# Antibody swaps against a Lar family restriction alleviation protein

The starting design was an antibody Fv modelled against a Lar family restriction alleviation protein from Enterobacterales.

Target: MRELKACPFCNAQSRIESNRDWHRLVADHDDDCIIKDYEITYSASEGQREYMIEDWNRRAGDEADNLPSK

Starting design: VH: EVQLLESGGGVVQPGGSLRLSCAASGFTFSEYSMNWVRQAPGRGLEWVSAIIGRADNTYYADSVKGRFTISRDNSKNTLYLQMNSLRAEDTAVYYCAKNLYKGIIFLFYGTLAYWGQGTLVTVSS VL: DIVMTQSPLSLPVTPGEPASISCRSSQSLVDIEGDTALDWYLQKPGQSPQLLIYLASNRASGVPDRFSGSGSGTDFTLKISRVEAEDVGVYYCMQGYGLSPTFGQGTRLEIK

In silico complex, binder last:
């Protein structure tokens, strides 16, 4: 799961832009996409880029019955 | 067992400030987006604000934007809501709520699987 | 904002009888992958809201099977096949399609 999925609202191709301080999830959203103007930024701490990929790629149908235990 | 416990509510004058807290346990706090939802007495539910688990990305209802600030301290498993410039219409029970699923997209699907008991904020002269 | 409209706003029911609550959204709640971002919540008297149904039709853990959700697009229905006394409270639909979730006005279910 190393490739980013497209935006689930407008199907725009997604990418990560990075510098030494941050990772930013970006897509060329359609003009009417409900998340067009939103910016998602993680710190450049170790492992955060990989978490961004995992977090973006999770979709509702994959996580049914996701209740914490204990 | 997921547990969410709000605190910090009280009585405040218009124009005043309050800071709400929500202590979380029973799940890996940093993996989940968290929300504040409020309910004015005798009224329906209104979503207020959300914050992504691994980032400082925050989102607000238009009615509170510029006055309220959501934040989290993942090392203390605590969610916060700083409320400034309070108005009478902000009077409500404020609930902390956890999204059902991990991940960024579930902020936008909004399913609020677990709720705290609420804390009352009263704004009156 | 996406407007959520519930009907009826007040629903008196005889115990053991079915109940049906309608929710309509001002725009489609279906994403490109076919998932429908519509939830139902119950707030029992004196309690916090609790999740009943997510993604239009999935029952949350611990919710009795007499509760069912249906619909897609803009028209949604919550059904209770046989109302019990513990089902009293206010039912809310909520859209989670956009960044700003919005709730319906609530439907107060009560025993007559």
């Amino acid at each position: 799961m190393r490739e980013l999925k497209a935006c689930p609202f407008c199907n725009a191709q997604s990418r990560i832009e990075s510098n030494r301080d941050w990772h930013r999830l970006v897509a060329d959203h359609d003009d009417d996409c409900i998340i067009k103007d939103y910016e998602i930024t993680y710190s450049a701490s170790e492992g955060q880029r990989e978490y961004m990929i995992e977090d973006w790629n999770r979709r509702a149908g994959d996580e049914a019955d996701n209740l914490p235990s204990k | 067992e997921v547990q969410l416990l709000e605190s910090g509510g009280g009585v405040v004058q218009p124009g005043g400030s309050l800071r709400l807290s929500c202590a979380a346990s029973g799940f890996t706090f940093s993996e989940y987006s968290m929300n504040w939802v409020r309910q004015a007495p005798g009224r329906g539910l209104e979503w207020v604000s959300a914050i992504i688990g691994r980032a400082d990305n925050t989102y607000y209802a238009d009615s509170v934007k510029g006055r309220f600030t959501i934040s989290r301290d993942n090392s203390k498993n605590t969610l916060y809501l700083q409320m400034n410039s309070l108005r009478a219409e902000d009077t409500a029970v404020y609930y902390c709520a956890k999204n059902l699923y991990k991940g960024i997209i579930f902020l936008f699907y909004g399913t609020l699987a677990y709720w705290g008991q609420g804390t009352l904020v009263t704004v009156s002269s | 904002d996406i407007v959520m409209t519930q009907s009826p706003l007040s629903l008196p029911v005889t115990p053991g009888e079915p109940a049906s609550i309608s929710c309509r959204s001002s725009q489609s709640l279906v994403d490109i992958e076919g998932d429908t971002a519509l939830d139902w919540y119950l707030q029992k008297p004196g309690q916090s809201p609790q999740l009943l149904i997510y993604l239009a039709s999935n029952r949350a853990s611990g919710v009795p099977d007499r509760f069912s959700g249906s619909g897609s697009g803009t028209d949604f229905t919550l059904k209770i096949s046989r109302v019990e006394a513990e089902d009293v409270g206010v039912y809310y639909c909520m859209q989670g399609y956009g960044l700003s979730p919005t709730f319906g006005q609530g439907t107060r279910l009560e025993i007559k």

With each chain numbered sequentially, heavy-chain CDR-H2 lay along target E39 to Y42, its R54 forming a salt bridge with target D55. CDR-H3 covered hydrophobic target residues, including F9, I35, I40 and W56, while the light chain also met target P8, F9 and I34. All structures and binding outcomes here were computed, and none was checked by experiment.

## Heavy-chain A55->G/I104->L/F106->G

Heavy-chain A55 touched target Y42, I104 met target I40, Y42, D55 and W56, and F106 covered target R58 to A60. The swaps seemed to leave predicted affinity higher, and this mutant became the current lead.

L104 kept the backbone hydrogen bond to target D55. The glycines made little contact, but heavy-chain I52, Y101 and I105 reached target Y42, A60 and R58, respectively. Removing bulk may have let the loops settle.

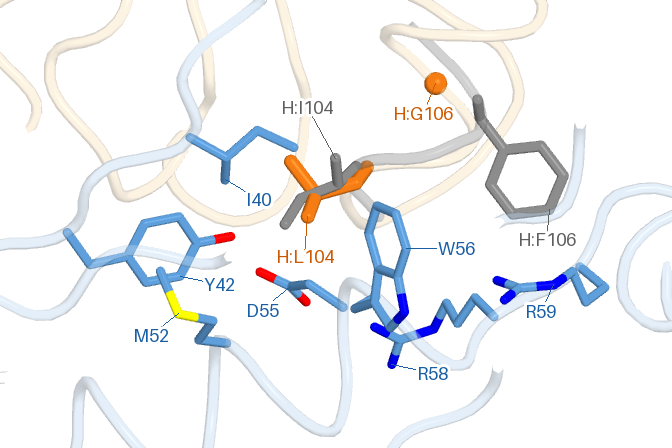
Heavy-chain I104->L/F106->G, with old side chains gray, new ones orange, and target residues, including W56 and R58, blue. In every panel, a dashed line is a polar contact in that particular model; the text goes by what most predictions agree on, which may be fewer bonds.

## Heavy-chain N57->S and light-chain Y54->W/G98->L

N57 hydrogen-bonded to the backbone of target E39 and T41 and rested against I40 and T41. Y54 touched target A64 and L67, while G98 made only glancing contacts. With these swaps present, the modelled hold loosened.

S57 kept the bonds but lost the packing, and W54 touched only target L67. These losses may have outweighed L98's contact with target I34.

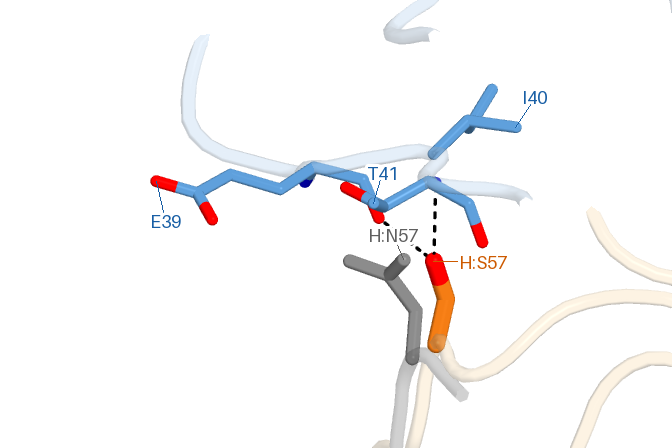
Heavy-chain N57->S beside target E39, I40 and T41.

## Heavy-chain N57->T/F108->D

N57 bonded to the target backbone, and F108 nestled among target F9, I35, I40 and W56. The pair was predicted to make a far looser binder than the current lead.

The mutant could not be placed reliably. Burying a carboxylate among hydrophobic residues was plausibly costly, though threonine may have contributed.

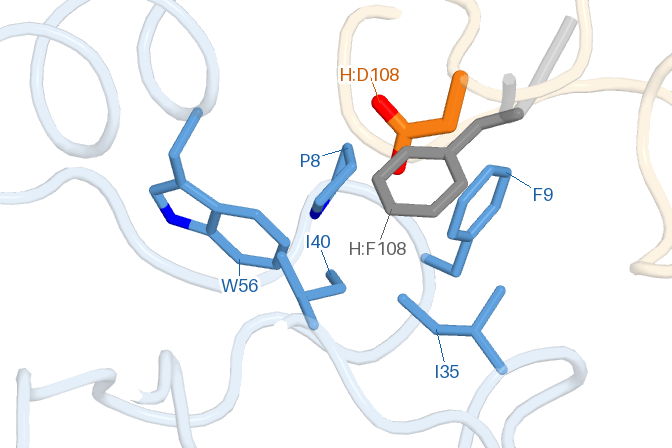
Heavy-chain F108->D, laid onto the earlier pose, among target F9, I35, I40 and W56.

## Heavy-chain Y109->M and light-chain V30->L

Y109 touched target F9 and A60, whereas V30 had no lasting contact. Computed affinity appeared higher, making this mutant the current lead.

The pose shifted: L30 reached target I34, M109 only grazed target A60, and light-chain I32 lost its bond to target P8. The longer leucine may have extended the hydrophobic interface.

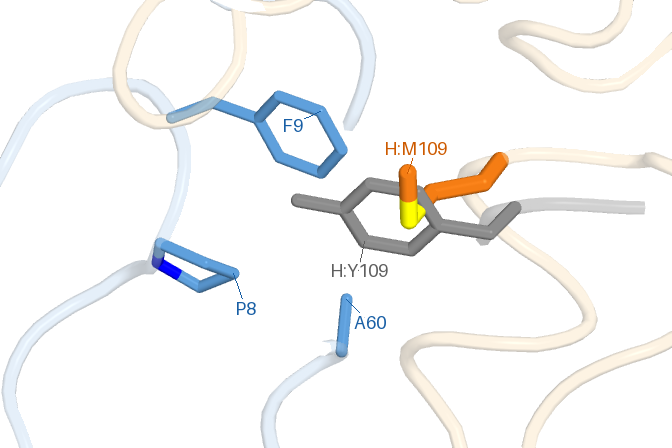
Heavy-chain Y109->M near target P8, F9 and A60.

## Heavy-chain I52->R and light-chain L30->D

I52 rested on target Y42, and L30 on target I34. Once both were swapped, the predicted hold loosened greatly.

R52 hydrogen-bonded to target T41 and Y42, but neighboring heavy-chain R54 and D56 lost bonds, and D30 left target I34. Charged side chains probably suited these nonpolar contacts poorly.

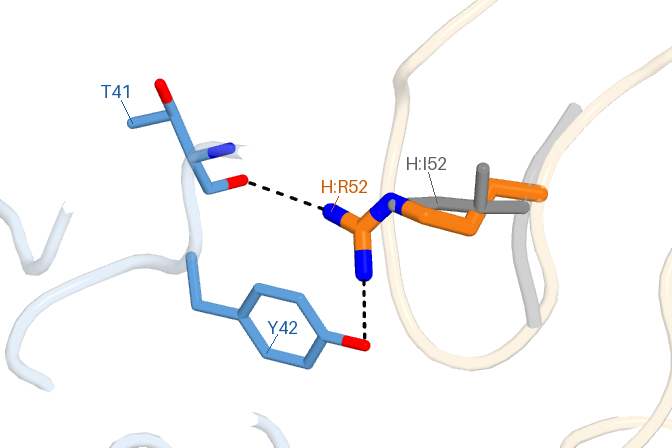
Heavy-chain I52->R beside target T41 and Y42.

## Heavy-chain N57->K/Y114->L

N57 bonded to the backbone of target E39 and T41, and Y114 touched target P68. The swaps were expected to make a much looser binder.

K57 traded those bonds for a salt bridge with target E39, and L114 lost contact. One ion pair apparently could not repay these losses.

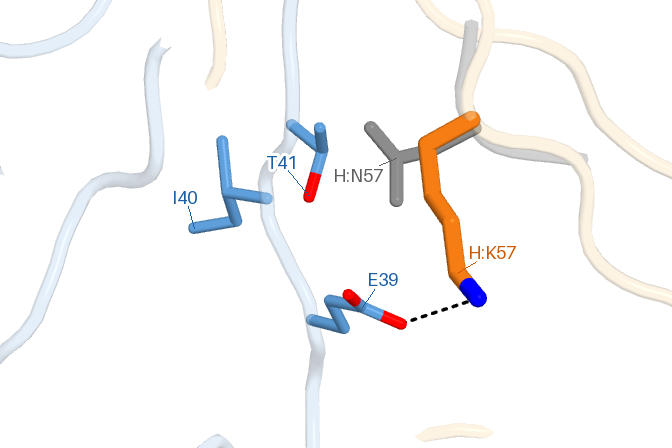
Heavy-chain N57->K beside target E39, I40 and T41.

## Heavy-chain E31->R/I52->V

E31 paired with target R58 but lay near the like-charged target E54, while I52 touched target Y42. These swaps seemed to leave predicted affinity far lower.

R31 paired with target E54 and faced R58, exchanging one repulsion for another. The shorter V52 lost target Y42, perhaps unsettling CDR-H2, which also shed hydrogen bonds.

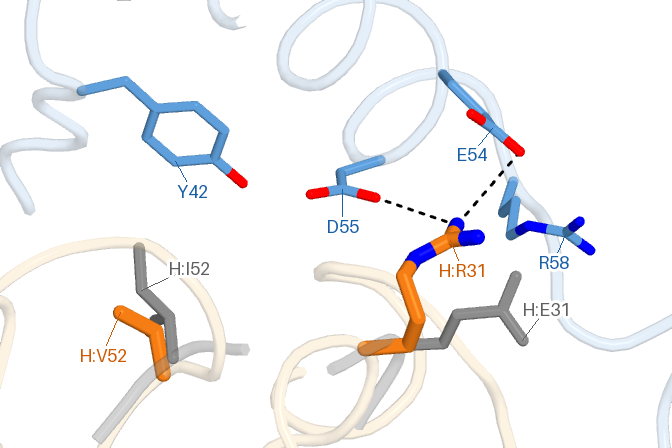
Heavy-chain E31->R/I52->V near target Y42, E54 and R58.

## Heavy-chain R54->I/L104->R

R54 engaged target Y42, Q48, Y51 and D55, and L104 met target I40, D55 and W56. With both swaps, the modelled hold weakened sharply.

No trustworthy pose emerged. Losing a salt bridge and placing charge in a largely hydrophobic site were both plausible causes.

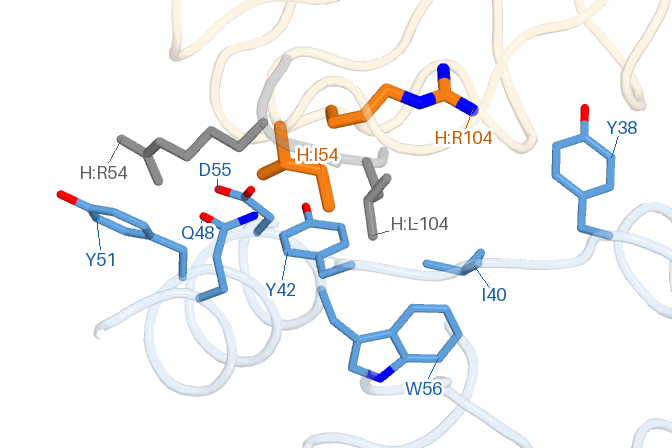
Heavy-chain R54->I/L104->R, laid onto the earlier pose, near target Y42, D55 and W56.

## Heavy-chain L100->P and light-chain I32->M

L100 touched target L67, and I32 touched target F9. This pair made a far looser predicted binder than the current lead.

The pose shifted, P100 retained its contact, and M32 spread over target P8, F9, R59 and A60. The contacts did not clearly explain the drop, although proline may have strained CDR-H3.

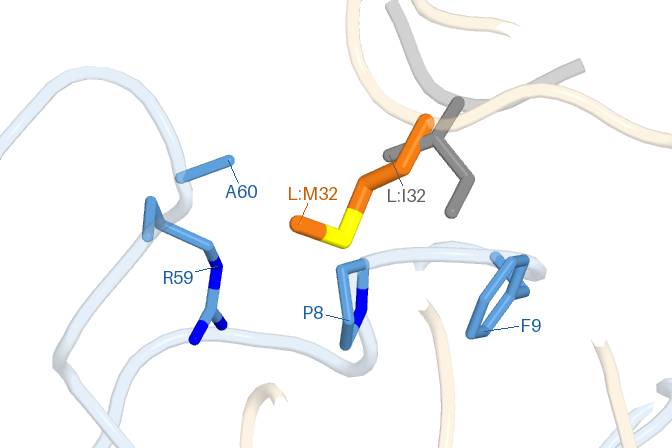
Light-chain I32->M among target P8, F9, R59 and A60.

## Heavy-chain D56->L and light-chain I32->S

D56 shared a backbone hydrogen bond with target T41, and I32 leaned on target F9. Predicted affinity came out higher, and this mutant became the current lead.

Both contacts survived. L56 added packing against target T41 and Y42, and S32 hydrogen-bonded to the backbone of target P8. Either addition could explain the gain.

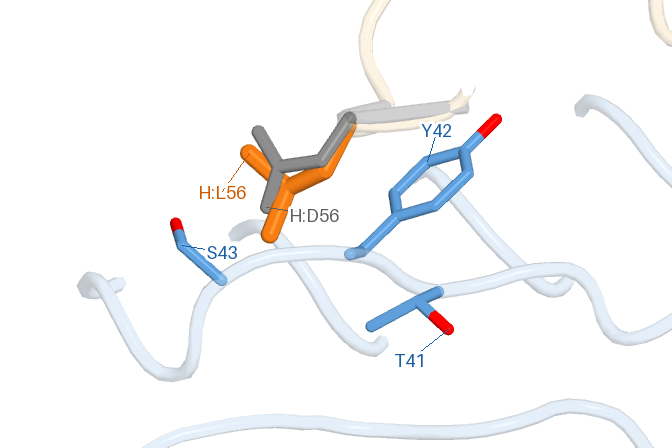
Heavy-chain D56->L beside target T41, Y42 and S43.

## Heavy-chain L56->Y and light-chain R59->Y

L56 lay against target T41 and Y42, while light-chain R59 had no stable contact. With both tyrosines present, the computed hold loosened.

Y56 additionally reached target S43, and light-chain Y59 brushed target L67. These extra contacts left the decline unexplained.

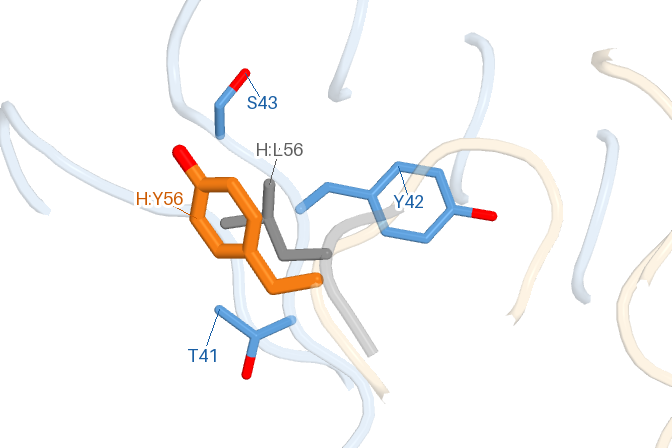
Heavy-chain L56->Y beside target T41, Y42 and S43.

## Heavy-chain T28->P/N57->K and light-chain E33->K

T28 had no regular partner, N57 bonded to the target backbone, and E33 grazed target P8. Together the swaps were predicted to make a looser binder.

P28 and K33 made little or no contact. K57 again exchanged backbone bonds for a salt bridge with target E39, probably a poor trade.

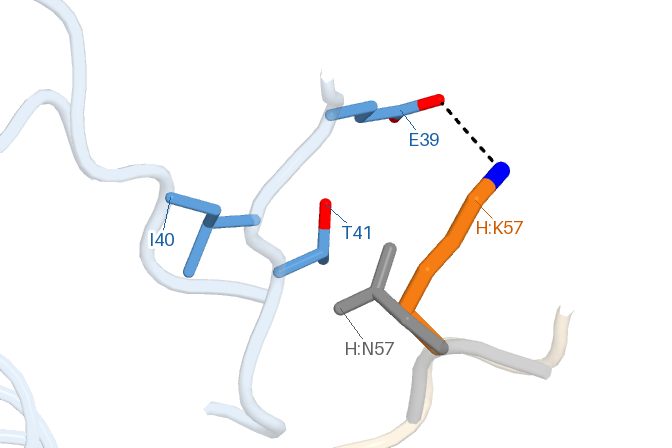
Heavy-chain N57->K near target E39, I40 and T41.

## Heavy-chain Y32->H/F108->Y

Y32 skimmed target D65, while F108 contacted target F9, I35, Y38, I40 and W56. The swaps seemed to leave modelled affinity much lower.

H32 lost contact, and Y108 retained only target F9. As with aspartate, this hydrophobic patch probably tolerated a polar group badly.

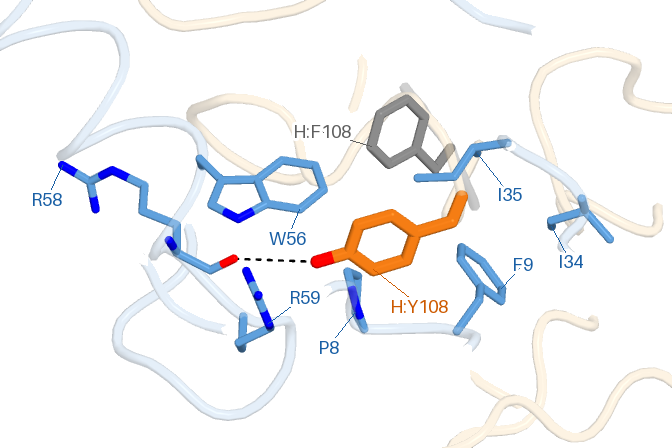
Heavy-chain F108->Y near target F9, I35 and W56.

## Heavy-chain L104->I and light-chain S32->V/A60->F

L104 met target I40, D55 and W56, S32 bonded to target P8, and light-chain A60 touched target P68. Given these swaps, the predicted hold slackened.

I104 added target Y42, and F60 stayed on target P68. The likelier costs were that V32 lacked serine's hydrogen bond and that heavy-chain I52 and F108 lost target Y42 and W56, respectively.

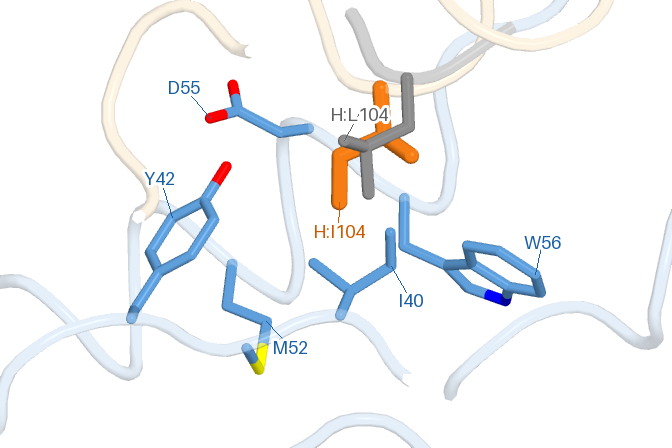
Heavy-chain L104->I among target I40, Y42, D55 and W56.

## Heavy-chain L56->F and light-chain Y54->H/G98->D

L56 touched target T41 and Y42, Y54 touched target L67, and G98 grazed target I34 and Y38. The mutant was expected to bind far more loosely than the current lead.

F56 added target S43, but H54 lost target L67 and heavy-chain F108 lost target Y38. Those losses, or D98's charge beside a hydrophobic surface, may have been responsible.

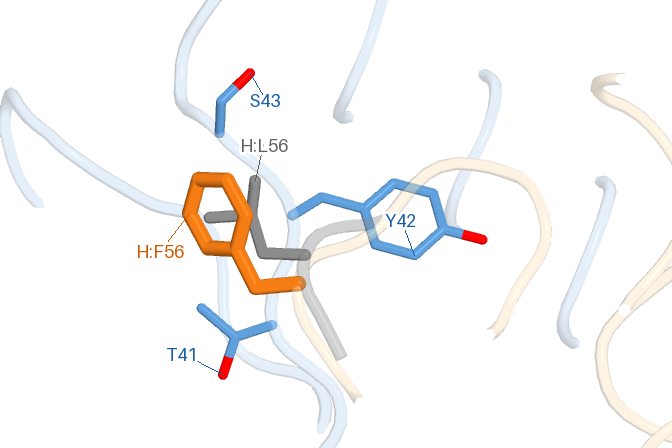
Heavy-chain L56->F beside target T41, Y42 and S43.

## The resulting design

The best design carried heavy-chain A55->G/D56->L/I104->L/F106->G/Y109->M and light-chain V30->L/I32->S. Its predicted binding was far better than the start's, with a confidently modelled interface.

Final design: VH: EVQLLESGGGVVQPGGSLRLSCAASGFTFSEYSMNWVRQAPGRGLEWVSAIIGRGLNTYYADSVKGRFTISRDNSKNTLYLQMNSLRAEDTAVYYCAKNLYKGLIGLFMGTLAYWGQGTLVTVSS VL: DIVMTQSPLSLPVTPGEPASISCRSSQSLLDSEGDTALDWYLQKPGQSPQLLIYLASNRASGVPDRFSGSGSGTDFTLKISRVEAEDVGVYYCMQGYGLSPTFGQGTRLEIK

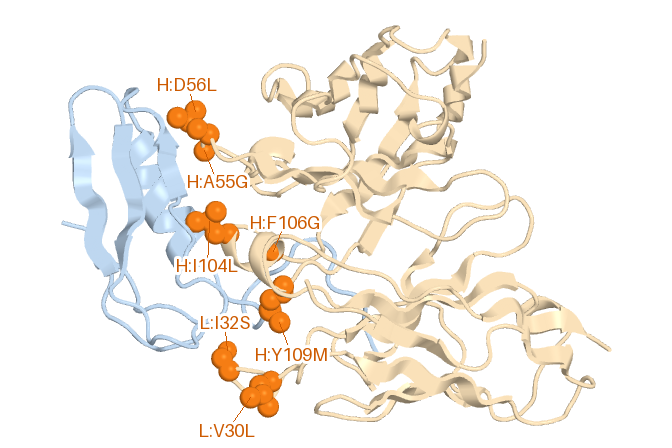
The final complex, with the target pale blue, the binder pale orange and changed side chains as orange spheres.

## What this target wanted

Because swaps always came in groups, each preference remained an inference. The predictions favored a nonpolar center, with heavy-chain L104, I105 and F108 together covering target F9, I40 and W56. In CDR-H2 they favored aliphatic I52 and L56 against target Y42, R54 paired with target D55, and N57 bonding to the target backbone. On the light chain they favored leucine at 30, a small hydrogen-bond donor at 32 near target P8, and tyrosine at 54 against target L67.

The predictions disfavored mutants with polar groups at heavy-chain 108, charge at heavy-chain 52 or 104 or light-chain 30, aromatics at heavy-chain 56, proline at heavy-chain 100, or any tested replacement of heavy-chain N57.